Designing a minibinder against toxin Doc

The starting design is a 66-residue minibinder that lays a helix, two strands and both chain ends against a mostly helical face of toxin Doc from Peptoniphilaceae. All structures and binding outcomes here are computed, not measured.

Target sequence: MISLTKRQVIMLHKSLIEQFGGERGVRDENLLDLSLNSPFQTFGGKDLYKGNINKIVHLGFSLIKNHPFIDGNKRIGTHVMLVLLEINGYSLKYCQKELIEIIMSVSASEKTEKDLLEWTRNHIL

Starting binder: MNALVITFHKLLLKLAAQGIDPQEAKRIIEEYLRKRGYDVEIEVTEYPDGSFSFRIRDAEDEDGLR

Modelled complex:
Amino acid sequence: MISLTKRQVIMLHKSLIEQFGGERGVRDENLLDLSLNSPFQTFGGKDLYKGNINKIVHLGFSLIKNHPFIDGNKRIGTHVMLVLLEINGYSLKYCQKELIEIIMSVSASEKTEKDLLEWTRNHIL
Amino acid sequence: MNALVITFHKLLLKLAAQGIDPQEAKRIIEEYLRKRGYDVEIEVTEYPDGSFSFRIRDAEDEDGLR
Repeated sequence: MISLTKRQVIMLHKSLIEQFGGERGVRDENLLDLSLNSPFQTFGGKDLYKGNINKIVHLGFSLIKNHPFIDGNKRIGTHVMLVLLEINGYSLKYCQKELIEIIMSVSASEKTEKDLLEWTRNHIL
Repeated sequence: MNALVITFHKLLLKLAAQGIDPQEAKRIIEEYLRKRGYDVEIEVTEYPDGSFSFRIRDAEDEDGLR
């Protein structure tokens, strides 16, 4: 799986803040590390999140829910997820309204990581 | 998140990994996007710590994910 380093994620976050506004910076470095590392965790020598799509969705979900940045956590989590899907060879089809609805629902704890994963798989071409 | 921003960031990641000068990166990104039908200007912001950030000038300022 092609992934992003912590430096790359911070660079994208900075770019998103410049583009859309908000306060710059990492709020909790440990939560950022946790979010970035957790998709690749193993238990008993086996991947906890099996397959690229599961890992990518978990990363996006973790960034949204763990709130590692001061601002723009929904935005960076969503953007990292979408970028990683594309660079790993997945094409998605969705309208912006659909995307906003699922991300806002996840952020508000109205939908789960499983719901985000199912939404993502249903929108892969 | 619109396709323009995704395309812009994918290219930015590639150029940053190559250590390309920010002003040259701006030129390359603008040319790449122009060939794909996007006639936009990329703004480069230099920070006091010597780091840089990039944004698309005059793009819509909202994506619904405030």

On the binder's first helix, H9 hydrogen-bonds to target S15 and H79, K10 pairs with target E86, and L13 rests in a largely nonpolar patch. The second strand runs along target K14, S15, E18 and Q19, while the tail settles around target R75. Each trial modifies the running best, initially this design, and is compared with it.

Trial 1. Problem: Binder I6 touches target L82, and L65 sits against target R75, T78, I100 and I103. Is I6H/L65Y bad news for binding? Solution: Yes, predicted binding weakens, and the start stays. The variant cannot be placed reliably, but adding polar groups at two largely nonpolar contacts may be the cost.

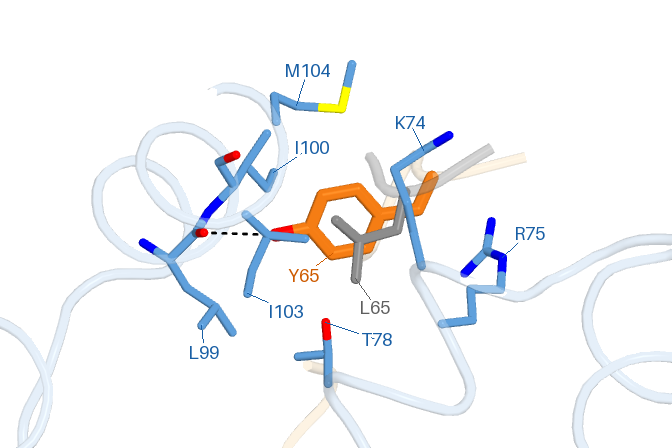
L65Y, with the old side chain gray, the new one orange, and target residues including R75, T78, I100 and I103 blue. Each close-up shows one of several predicted models, with close polar atoms joined by dashes; a bond that most other predictions lack is treated as absent in the text.

Trial 2. Problem: Binder R55 hydrogen-bonds to the backbone of target E18, and D63 forms a salt bridge with target R75. Is R55S/D63F beneficial, detrimental or neutral? Solution: Detrimental, by prediction. No dependable structure emerges, though both changes remove a charge that complements a target neighbor, a plausible cause.

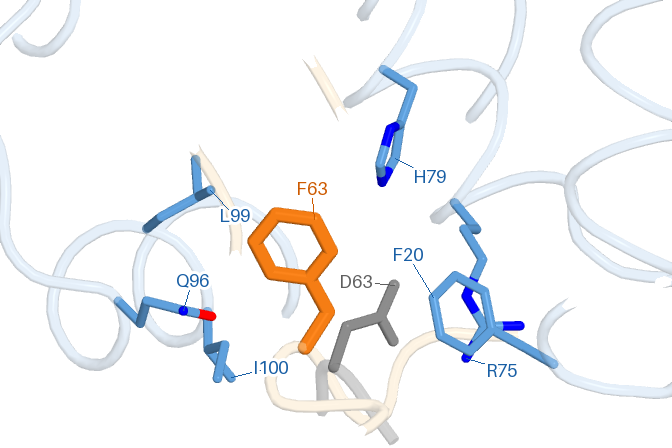
D63F near target F20, R75, Q96 and I100.

Trial 3. Problem: Binder F8 grazes target S15 and Q19, while H9 hydrogen-bonds to target S15 and H79. Would the binder bind better or worse after F8T/H9Y? Solution: Worse, the prediction says. The new arrangement is uncertain. Tyrosine may be too long to reproduce histidine's bonds, although F8T could also contribute.

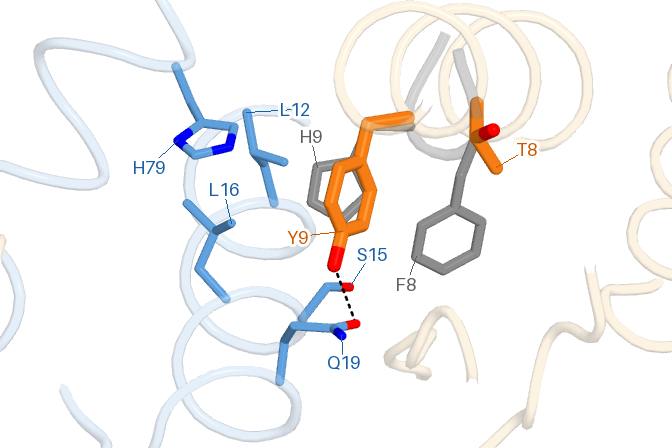
H9Y and F8T with target L12, S15, L16, Q19 and H79.

Trial 4. Problem: Binder L13 nestles among target L4, Q8, M11 and L12, and the backbone of I56 bonds to target Q19. What does L13T/I56H do to binding? Solution: It greatly weakens predicted binding, leaving no trustworthy pose. Small, polar threonine probably fills leucine's patch poorly, but histidine's share of the loss is unknown.

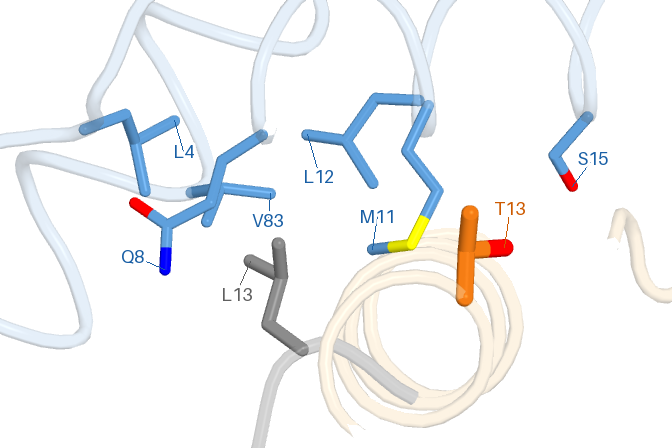
L13T, laid onto the earlier design's pose, with target L4, Q8, M11 and L12.

Trial 5. Problem: Binder L13 occupies that same patch, while E60 only brushes target F20. Does L13T/E60Y spell trouble for binding? Solution: Yes, computed binding falls sharply, again without a reliable structure. Two large losses sharing L13T point toward the leucine, though neither tests it alone.

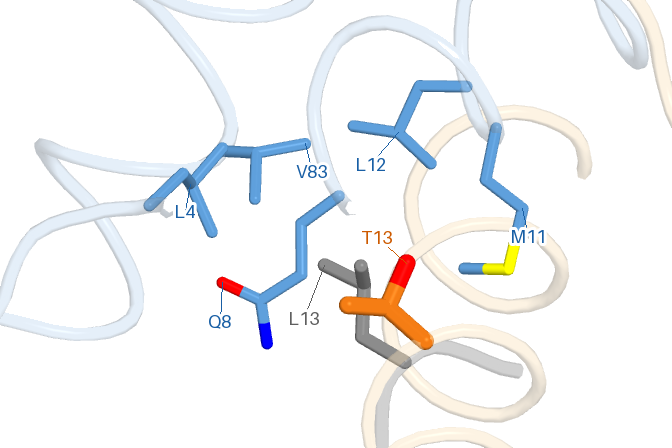
L13T, superimposed on the earlier design's pose, beside target L4, Q8, M11, L12 and V83.

Trial 6. Problem: Binder K10 pairs with target E86 and touches I87, and the backbone of binder F54 bonds to target S15. Which label fits K10R/F54Y: beneficial, detrimental or neutral? Solution: Detrimental to predicted binding, so the start remains the running best. Both changes are conservative, and with the pose unresolved, contacts offer no explanation.

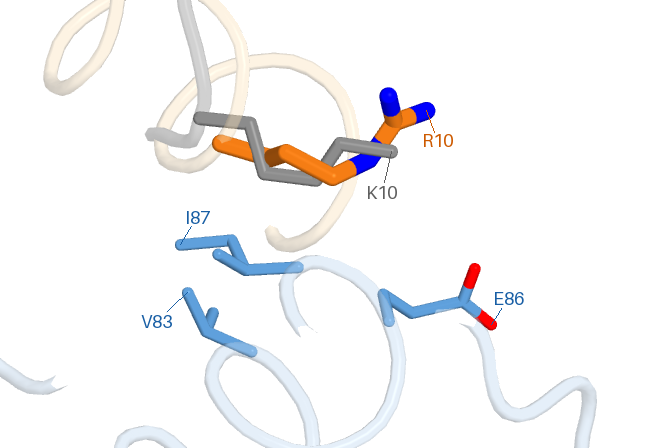
K10R beside target V83, E86 and I87.

Trial 7. Problem: Binder S53 lies against target K14, and A59 scarcely reaches target Q19. Is binding better or worse after S53T/A59L? Solution: Far better, as modelled, and this becomes the running best. T53 meets target E18, L59 covers target Q19 and F20, and binder D61 gains a salt bridge to target R75, while binder D63 loses some packing. The larger leucine may help seat the loop, but either change could drive the gain.

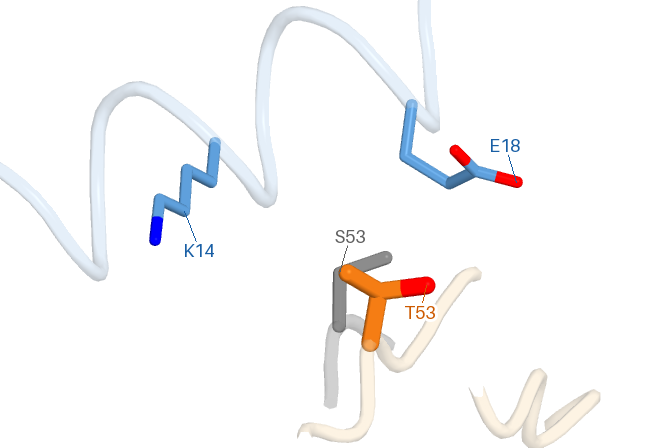
S53T with target K14 and E18.

Trial 8. Problem: Binder A16 touches target M11, while R57 has no lasting target partner. What effect does A16L/R57K have? Solution: Nothing notable; predicted binding holds steady, and neither change is kept. The new leucine only skims target M11, which gains contact with binder L12 and loses it with binder L13. Packing seems merely redistributed.

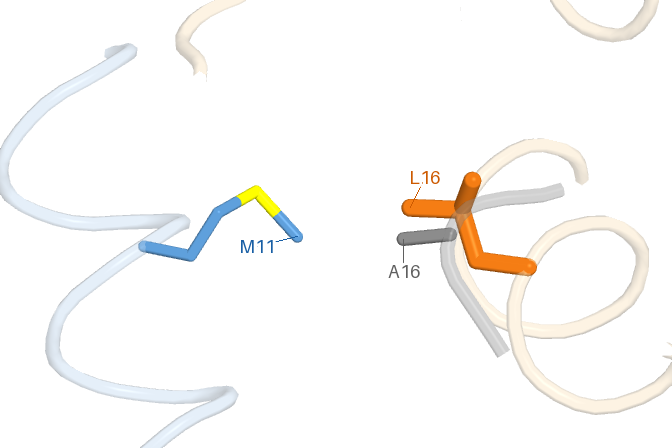
A16L next to target M11.

Trial 9. Problem: Binder F8 lightly touches target S15 and Q19, and T53 rests on target E18. Is F8M/T53A bad news for binding? Solution: No, it is good news in the prediction, and both changes carry forward. A53 fits against target K14, S15 and E18, whereas M8 just grazes target Q19. A small side chain may let the strand sit closer, though methionine could help indirectly, since binder V5 and L12 also gain contacts.

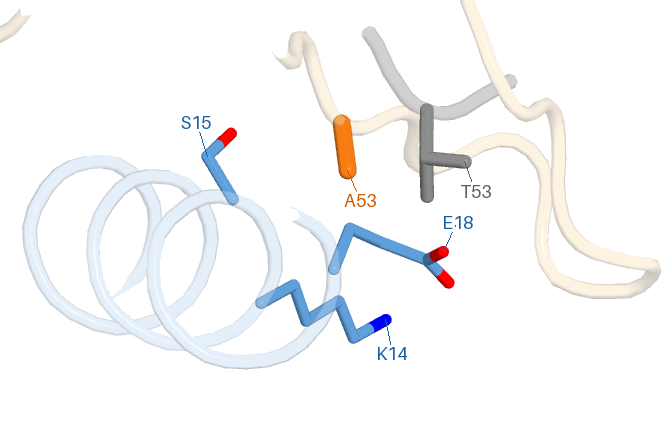
T53A against target K14, S15 and E18.

Trial 10. Problem: Binder L13 contacts target L4, Q8 and L12, while D63 pairs with target R75 and touches I100. Is L13Y/D63T beneficial, detrimental or neutral? Solution: Strongly detrimental, as computed. Y13 reaches target I2 but leaves target L12, and T63 loses the salt bridge. A poorly fitting ring and a missing charge may both matter.

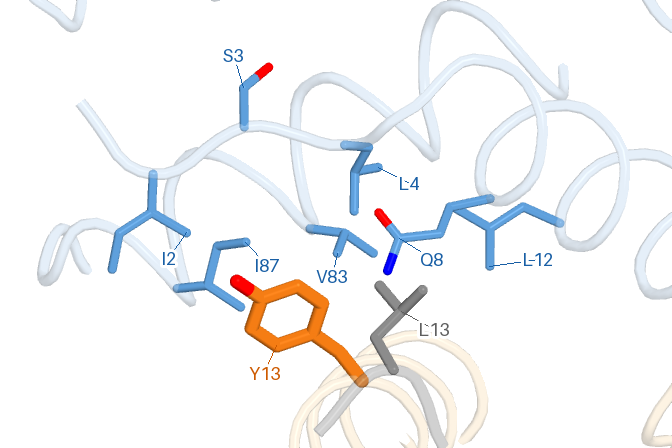
L13Y among target I2, L4, Q8 and L12.

Trial 11. Problem: Binder F54 bonds through its backbone to target S15, and R55 bonds to the backbone of target E18. Would the binder bind better or worse after F54R/R55V? Solution: Far worse, by prediction. The binder shifts and both bonds disappear, leaving R54 against target E18 and Q19 and the V55 backbone bonded to Q19. The strand's alignment is probably upset, and a new salt bridge from binder D49 to target R7 does not compensate.

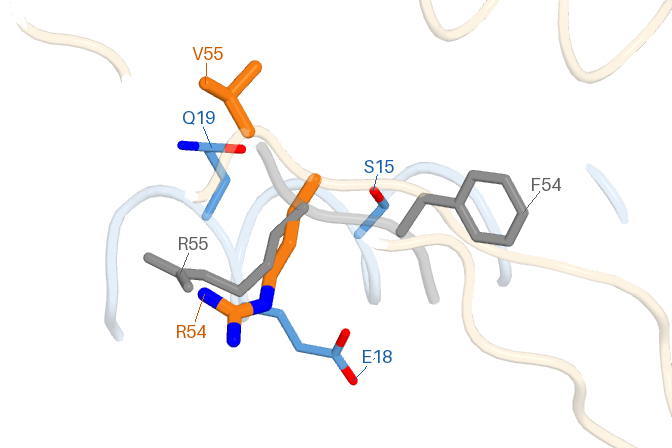
F54R and R55V with target S15, E18 and Q19.

Trial 12. Problem: Binder K10 forms a salt bridge with target E86, and F52 leans on target M11. What does K10L/F52K do to binding? Solution: Little is expected to change, and the running best stays. L10 trades the salt bridge for packing against target V83, E86 and I87, while K52 hardly reaches target M11. The added nonpolar contact may offset the losses.

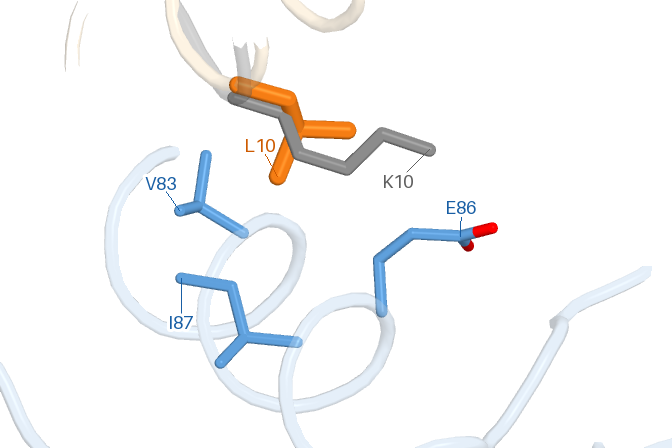
K10L beside target V83, E86 and I87.

Trial 13. Problem: Binder V5 touches target Q19, and L65 lies against target R75, T78, I103 and M104. Is V5L/L65W bad news? Solution: No, neither good nor bad for predicted binding, and it is set aside. L5 adds target F20 and H79, and W65 spreads to target K74, L99 and I100. However, binder R66 loses its salt bridge to target D71 and a backbone bond to target K74, perhaps cancelling the benefit.

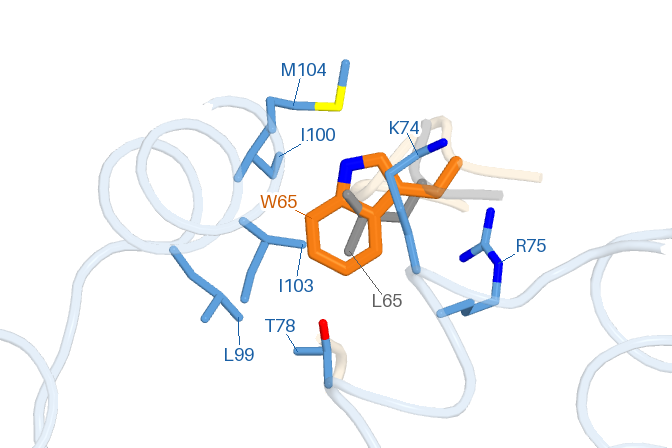
L65W among target K74, R75, T78, L99, I100, I103 and M104.

Trial 14. Problem: Binder A16 now has no persistent target contact, while R66 pairs with target D71 and bonds through its backbone to target K74. Is A16L/R66Q beneficial, detrimental or neutral? Solution: Beneficial, as modelled, giving a new running best. Binder L16 meets target M11, and Q66 makes backbone-to-backbone bonds with target N73 and K74. A16L was part of a neutral pair earlier, which hints at glutamine, but the surrounding design differed, so the credit stays unresolved.

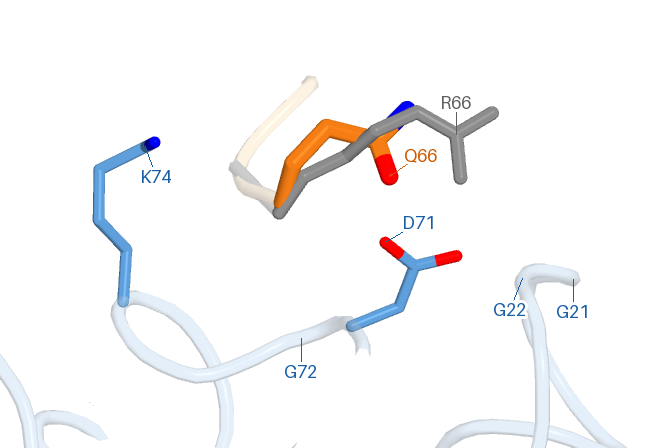
R66Q near target D71, G72 and K74.

Trial 15. Problem: Binder I6 rests on target H79 and L82, while K10 pairs with target E86 and touches I87. Is binding better or worse after I6Q/K10Y? Solution: Worse, in the prediction, so the pair is dropped. Both new residues keep the same neighbors, but Y10 cannot form the salt bridge. Since losing that bridge was tolerated in trial 12, polar glutamine against target L82 is a reasonable suspect.

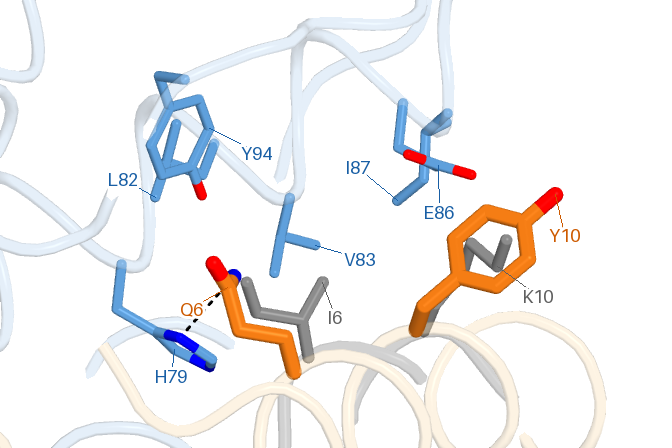
I6Q and K10Y with target H79, L82, E86 and I87.

Trial 16. Problem: Binder V5 contacts target Q19, and D49 only brushes target K14. What does V5I/D49R do to binding? Solution: Nothing notable is predicted, and the running best stands. I5 extends to target F20, R49 finds no stable partner, and binder M1 and I6 lose some packing. The gains and losses appear to balance.

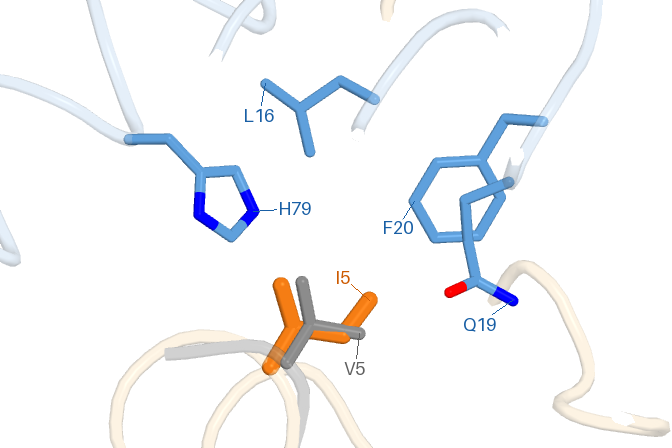
V5I near target L16, Q19, F20 and H79.

The best design overall comes from trial 14. It carries F8M/A16L/S53A/A59L/R66Q relative to the start and is predicted to bind far better, with a confidently modelled interface.

Final binder: MNALVITMHKLLLKLLAQGIDPQEAKRIIEEYLRKRGYDVEIEVTEYPDGSFAFRIRDLEDEDGLQ

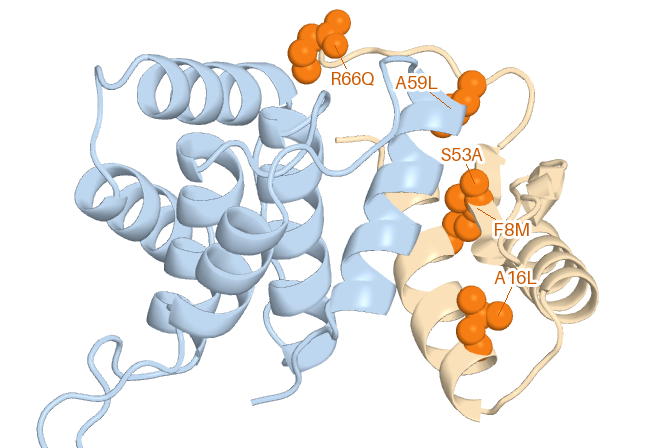
The final complex, with the target pale blue, the binder pale orange and side chains that differ from the start as orange spheres.

What does this target want? On the binder's helix, the predictions favor leucine at 13 against target L4, Q8 and L12, histidine at 9 bonding to target H79, and nonpolar isoleucine at 6 beside target L82. Binder positions 5 and 10 are more forgiving: the first accepts larger aliphatic residues, and the second lysine or leucine.

Along the strand, they favor a small residue at binder 53, with F54, R55 and I56 preserving the hydrogen bonds to target S15, E18 and Q19. Beyond it, the preferred binder has leucine at 59, acidic residues at 61 and 63 facing target R75, a hydrophobic residue at 65 near target I103, and glutamine at 66 with its backbone bonded to target N73 and K74.

Because the changes came in pairs, these individual preferences are inferences. The predictions argue most strongly against threonine or tyrosine at binder 13 and against disturbing 54 and 55 together. They also discourage polar replacements at 6 and removing the charge at 63, and suggest that extra bulk gains little when it displaces neighboring contacts.